Side-chain replacements in a nanobody against arsenate reductase ArsI2

The target was arsenate reductase ArsI2 from Synechocystis sp.

Target sequence: MIVIYHNPDCGTSRNVLQLIEAAGYLPQVIEYVKEGWTKPQLLGLFAAADLTPRSALRTTKSPAAELNLLEETVTDAQILDAMVEYPILVNRPIVCTPKGVRLCRPSEVVLDLLDHWPSGPFAKEDGELIIDERGNRVYT

Starting nanobody, numbered sequentially along the chain: QLQLVESGGGLVQAGGSLRLSCTASGSNGPMGWFRQGPGKEREFVAVIGWSGRITYYVDSVKGRFTISRDNAKNTLYLQMNSLKSEDTAVYYCAAWSYSVSSFYYWGKGTRVTVSS

Computed backbone of the complex, before any changes:
């Protein structure tokens, strides 16, 4: 089973979802901004993904700066509390597969979580090629 | 199918120490400790990732409790030092399920009573 914590307003999140689907998977899509988080859920995801609340914090296009969460003195506990109150503060997308849990930024990180990749070419919405016509990963 | 068995609970004086253990055959993901005090809801205590590199503690136990694991023995530990009466609770071991992306597997708990 593949789970993606998805924000449809985010290009990186859309690219990852589209790549998972192009590889032939049917993921469970969770729109976390609408559904919200619980602390145990985030702590498990972060522990599985080798993240801390600070390394998982969405610093741009979120209320992180307004909430003073970027200050060095702010603790992981304070960031975690804020993430529960403001779900958009968690960076995206987080993807769970049988191979592990990763924050897929950049989008092509998701390839490390999949048993097979798209067989033909796959490009990001902006045209950047991730998989070539032979099904090989493109390194730039 | 994953079975979690806690041990090491008991009666201890305030300021004392206890070490809880949890055997968890077949777990390969995050594990954690939760507790439920008398008349209270179950609350998070600590979590540890598979490699042991990521740990997190609720603020009330930071500096006093240490979570660790021995993957070769399939055992999770909680070292509890400087115990206080508010630490009195049933302590539960929990294991992550990648299938449902949550702490899905739970032990039956082990009781810790801290007397003054």
């Amino acid at each position: 089973m593949i789970v993606i914590y998805h924000n449809p307003d985010c290009g990186t999140s859309r690219n990852v979802l589209q790549l998972i689907e192009a590889a032939g998977y049917l993921p469970q899509v969770i729109e976390y901004v609408k559904e919200g988080w619980t602390k145990p859920q985030l702590l498990g995801l972060f522990a599985a993904a080798d993240l801390t609340p600070r390394s998982a914090l969405r610093t741009t296009k979120s209320p992180a700066a307004e909430l003073n969460l970027l200050e060095e003195t702010v603790t992981d506990a304070q960031i975690l509390d804020a993430m529960v109150e403001y779900p958009i503060l968690v960076n995206r997308p987080i993807v769970c597969t049988p191979k592990g849990v990763r924050l897929c930024r950049p989008s092509e990180v998701v390839l490390d979580l999949l048993d097979h990749w798209p067989s033909g070419p796959f490009a990001k919405e902006d045209g950047e090629l991730i998989i070539d016509e032979r099904g090989n990963r493109v390194y730039t | 199918q994953l079975q979690l068995v806690e041990s090491g609970g008991g009666l201890v004086q305030a300021g004392g120490s206890l070490r809880l253990s949890c055997t968890a055959s077949g777990s390969n993901g995050p594990m954690g400790w939760f507790r439920q005090g008398p008349g209270k809801e179950r609350e998070f205590v600590a979590v540890i990732g598979w490699s042991g590199r990521i740990t997190y503690y609720v603020d009330s136990v930071k500096g006093r409790f240490t979570i660790s694991r021995d993957n070769a023995k399939n055992t999770l530990y909680l070292q509890m030092n400087s115990l206080k009466s508010e630490d009195t609770a049933v302590y539960y071991c929990a294991a992550w399920s990648y299938s449902v992306s949550s702490f899905y597997y739970w032990g039956k708990g082990t009781r810790v009573t801290v007397s003054s």

All structures and changes in binding were computed, not measured.

1. The first design replaced Y with L at position 98, S with L at 99 and V with S at 100. Binder Y98 had rested against target V101, S99 had grazed target M1, and V100 had no stable contact. Predicted binding after these replacements improved, and this design became the baseline. L98 now lay against target T97 and P98, while positions 99 and 100 touched no more than before. Leucine may have fitted that target loop better than a broad ring, but no single replacement could be credited.

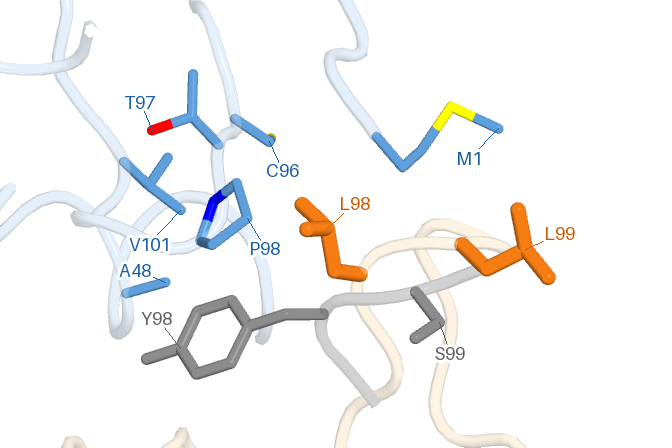
Y to L at 98 and S to L at 99, with old side chains gray, new ones orange, and target residues including M1, T97, P98 and V101 blue. In every panel, a dashed line is a polar contact in that particular model; the text counts only contacts that most of the models share.

2. The replacements were N to D at position 28, L to S at 99 and Y to K at 104. Of the old residues, only L99 had reached the target, brushing its M1. The takeaway was that predicted binding held steady, so the baseline stayed. S99 also brushed M1, D28 and K104 found no partner, and binder Y56 lost target A77. These positions probably contributed little in this pose.

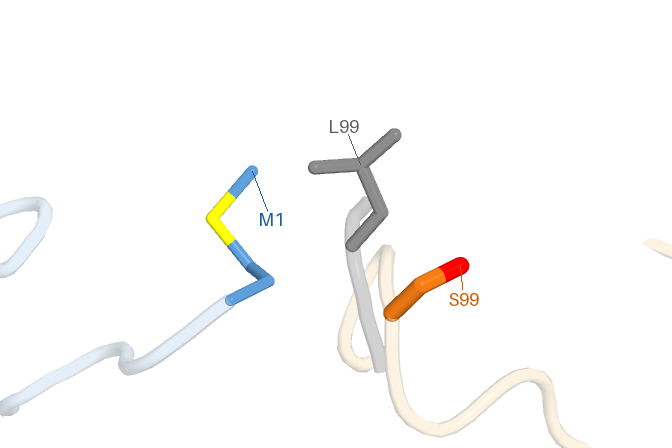
L to S at 99, beside target M1.

3. This design combined W to L at position 96, S to P at 97 and Y to L at 104. W96 had covered target G44 and L45; the other two had no lasting contact. If tested, the design was expected to come out far behind the baseline, and it was dropped. The binder shifted, putting L96 against target L43 and G44, with P97 skimming the same helix and L104 unengaged. Binder Y56 lost target A77 and L80. Removing the large ring or constraining the backbone with proline could each have been responsible.

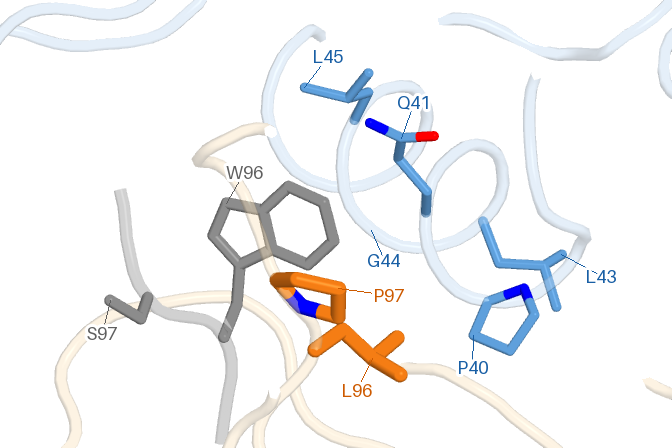
W to L at 96 and S to P at 97, with target P40, Q41, L43, G44 and L45.

4. Next came V to M at position 47, where valine had lightly touched target L43 and A47. Carrying methionine, the binder was predicted to attach far less firmly, so valine stayed. No reliable pose emerged. The longer side chain may have lacked room against the target helix.

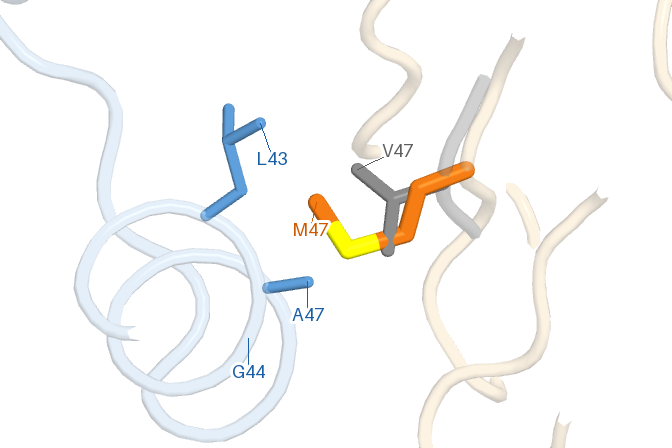
V to M at 47, with target L43, G44 and A47.

5. The replacements were R to N at position 53, Y to K at 56 and L to Y at 98. R53 had formed a salt bridge with target D50, Y56 had lain across target L43, D76, A77 and L80, and L98 had met target T97 and P98. The computed binding outlook was strongly negative, and none was kept. The binder could not be placed with confidence. Giving up both a charge pair and a broad aromatic contact was a plausible cause, though the effects could not be separated.

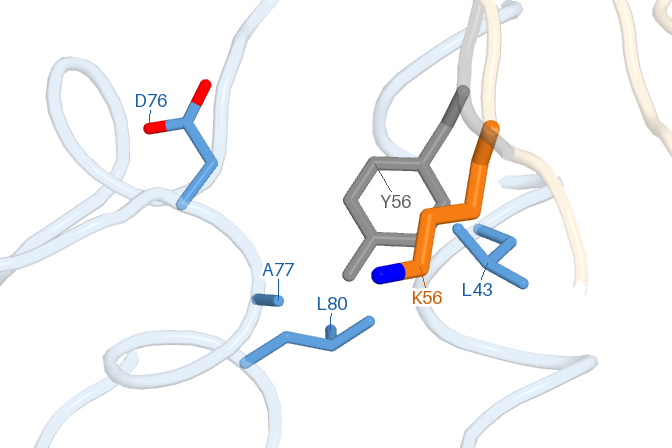
Y to K at 56, with target L43, D76, A77 and L80.

6. This design changed N to R at position 28, which had no stable target contact. Predicted binding after the replacement improved slightly, making this the baseline. R28 had no steady partner either, so the contacts did not explain the gain.

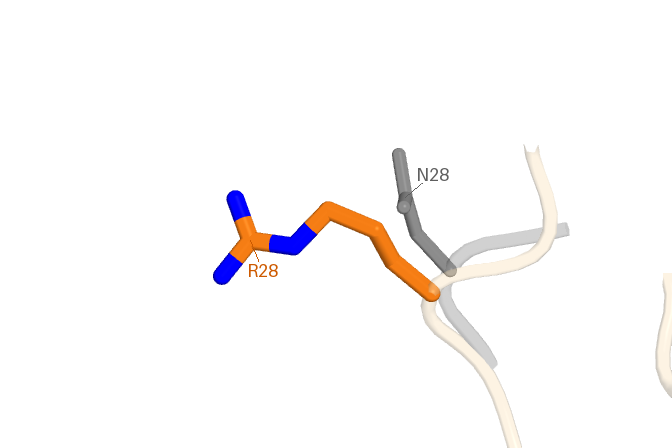
N to R at 28, with no target residue near enough to show.

7. The replacement was I to N at position 54, where isoleucine had leaned on target A47 and D50. The upshot was a slight decline in predicted binding, and isoleucine stayed. N54 still met D50 and hydrogen-bonded to the target backbone at F46 and L51. However, binder R53 lost its salt bridge, and binder L98 left target T97 and P98. The new bonds apparently did not quite repay those losses.

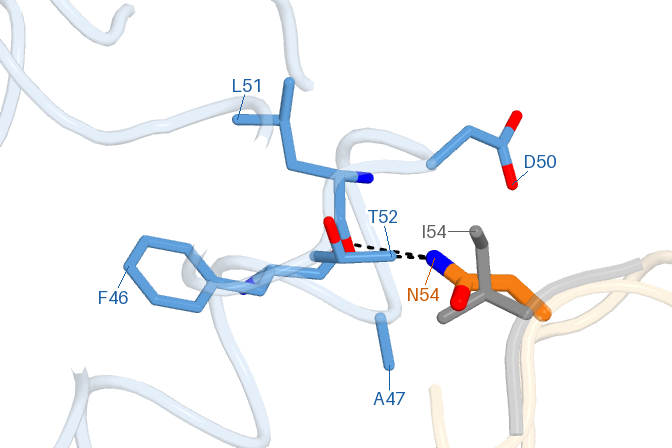
I to N at 54, with target F46, A47, D50 and L51.

8. Next came F to P at position 103, whose ring had rested on target P40 and G44. In a test, this design was expected to come out ahead of the baseline, and it took over that role. P103 made no steady contact, but the pose moved. Binder V47 settled against target L43, binder S51 hydrogen-bonded to target D50, and binder Y56 bonded to the backbone of target L51. Y56 gave up target D76 and L80, and binder P30 left target A47. The benefit was probably indirect, arising from a better seating of the whole binder.

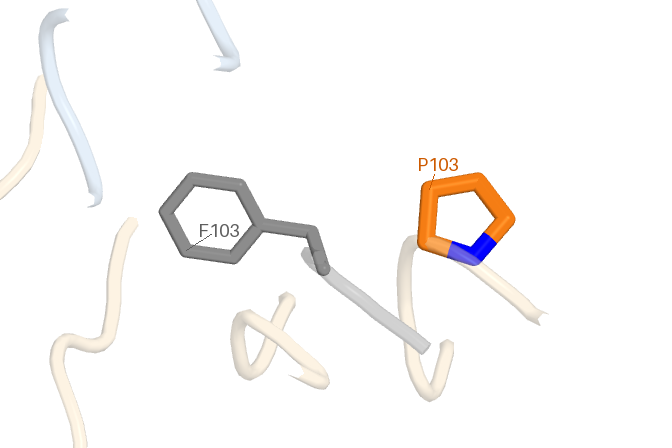
F to P at 103, with the old binder overlaid on the new pose and no target residue near enough to show.

9. This design changed W to Q at position 96. Tryptophan had covered target G44 and hydrogen-bonded to the backbone of target P40. With glutamine, the binder was predicted to hold far less firmly, so tryptophan stayed. No dependable pose was found. Glycine leaves a helix surface open to a flat ring, which probably neither glutamine nor the leucine of design 3 could imitate.

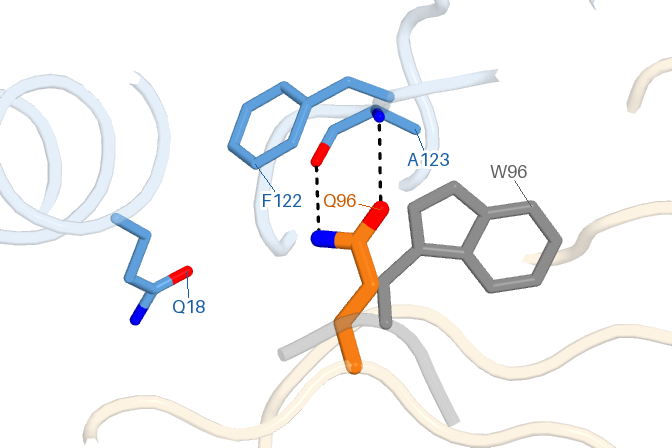
W to Q at 96, with the old binder overlaid on the new pose and target Q18, F122 and A123 drawn.

10. The replacement was P to N at position 30, where proline had sat against target G44 and A48. The modelled binding outlook was sharply negative, and the baseline stood. The resulting pose was uncertain. Proline's compact, nonpolar ring may have both suited these small helix residues and steadied the binder loop.

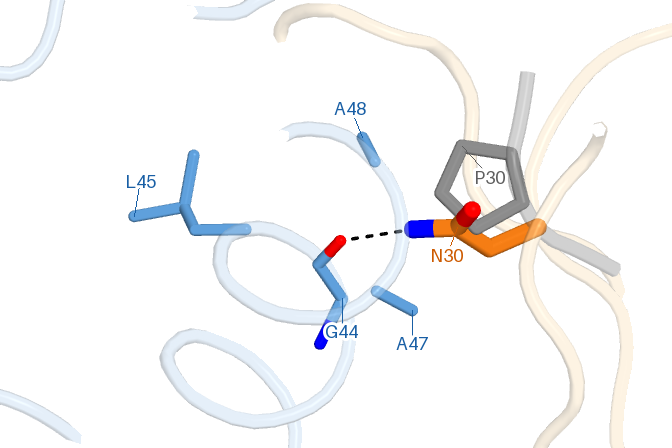
P to N at 30, with target G44, L45, A47 and A48.

11. This design changed I to Y at position 54, where isoleucine had contacted target A47 and D50. Predicted binding after the replacement fell, and it was not kept. Y54 lay against target D50 and T52 and hydrogen-bonded to the D50 backbone. Binder V47 lost target L43, and binder Y56 moved its hydrogen bond from the backbone of target L51 to that of A77. The bulky ring probably disturbed the neighbouring fit.

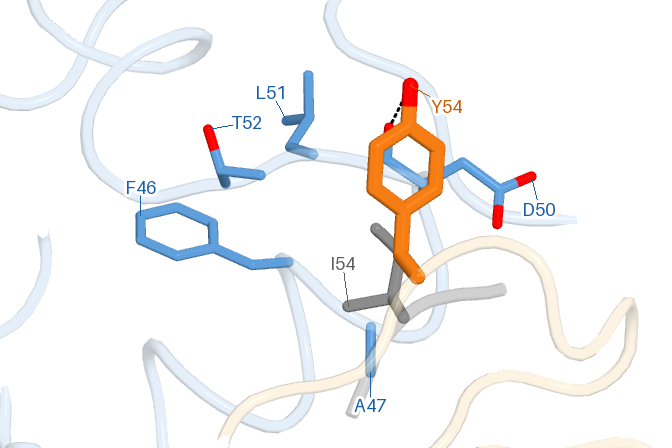
I to Y at 54, with target A47, D50, L51 and T52.

12. Next came I to Q at position 54, again starting from contacts with target A47 and D50. The takeaway was essentially unchanged predicted binding, so the baseline remained. Q54 met target D50 and L51, while binder Y56 gained target F46 and binder L98 lost target L45. A flexible polar chain seemed acceptable here, perhaps because it left the nearby hydrogen bonds intact.

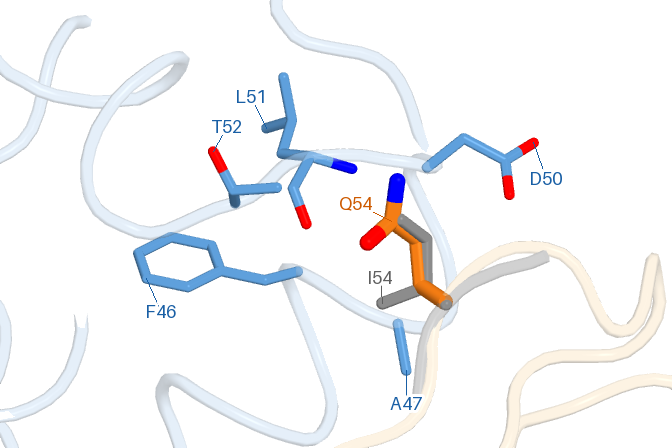
I to Q at 54, with target F46, A47, D50 and L51.

13. The replacement was L to T at position 99. By now, leucine was nestled against target M1, C96, T97 and P98. If tested, the design was expected to trail the baseline, so leucine stayed. T99 reached only M1, and binder S51 and I54 lost their contacts with target D50. Threonine was probably too short to span the patch. Serine may have been tolerated in design 2 because leucine had hardly engaged the target in that earlier pose.

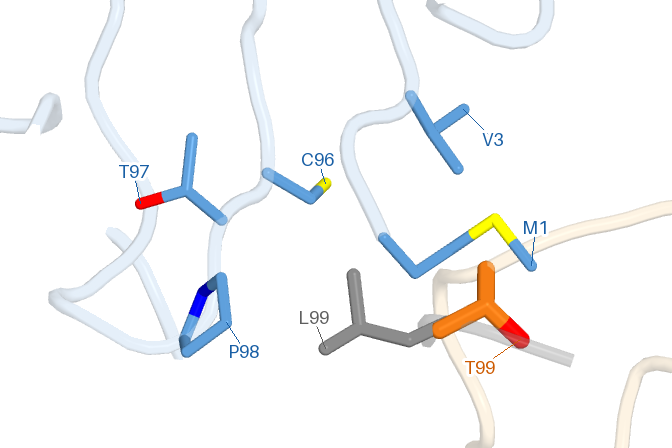
L to T at 99, with target M1, C96, T97 and P98.

14. This design changed I to H at position 54, the residue resting on target A47 and D50. Carrying histidine, the binder was predicted to attach less firmly, and the baseline held. H54 touched target F46, A47 and T52 and hydrogen-bonded to the backbone of target L51. Binder S51 and Y56 lost their hydrogen bonds, and binder V47 left target L43. As with tyrosine, a ring seemed to gain contacts at its neighbours' expense.

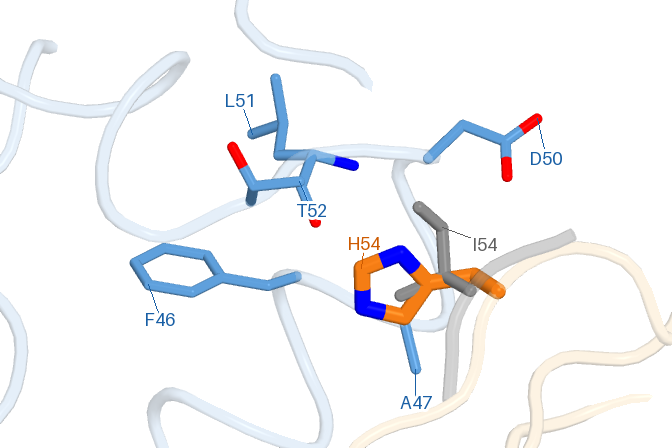
I to H at 54, with target F46, A47, L51 and T52.

15. The replacements were M to L at position 31, G to K at 52 and S to P at 97, all at sites without stable target contact. The computed binding outlook was negative, and none was adopted. The new residues also stayed unengaged. Despite some gains elsewhere, binder L98 lost target L45, and binder L99 lost target M1 and C96. Altered loop shape was a possible cause, but no one replacement could be blamed.

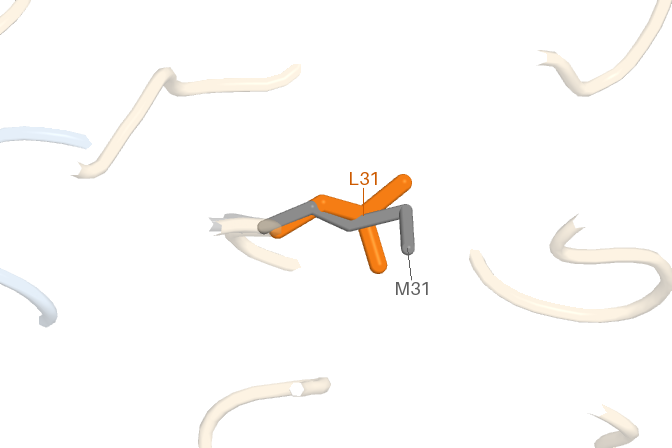
M to L at 31, with no target residue near enough to show.

The best overall was design 8, which had a confidently modelled interface and was predicted to bind far better than the start. It carried N to R at position 28, Y to L at 98, S to L at 99, V to S at 100 and F to P at 103.

Final sequence: QLQLVESGGGLVQAGGSLRLSCTASGSRGPMGWFRQGPGKEREFVAVIGWSGRITYYVDSVKGRFTISRDNAKNTLYLQMNSLKSEDTAVYYCAAWSLLSSSPYYWGKGTRVTVSS

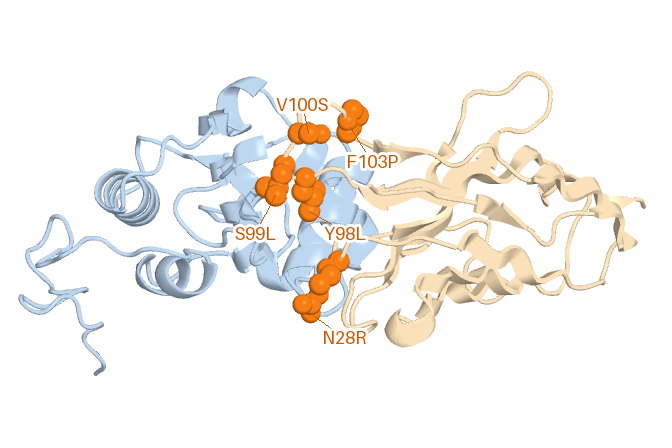
The final complex, with the target pale blue, the binder pale orange and side chains that differ from the start as orange spheres.

The predictions favored close, largely nonpolar cover of the target helix from P40 to A48. On the binder, this meant tryptophan at 96 and proline at 30 over target G44, with phenylalanine at 44 and compact valine at 47 against target L43. At the adjoining target loop, they favored hydrogen bonds from the hydroxyls of binder S51 and Y56, with isoleucine or glutamine at 54. Binder leucines at 98 and 99 extended the interface to target L45 and the patch around target M1 and C96. The predictions argued against methionine at binder position 47, rings at 54, and the polar replacements tried at 30 and 96 or, in the final pose, at 99. New contacts at one position counted for little when they displaced those of its neighbours.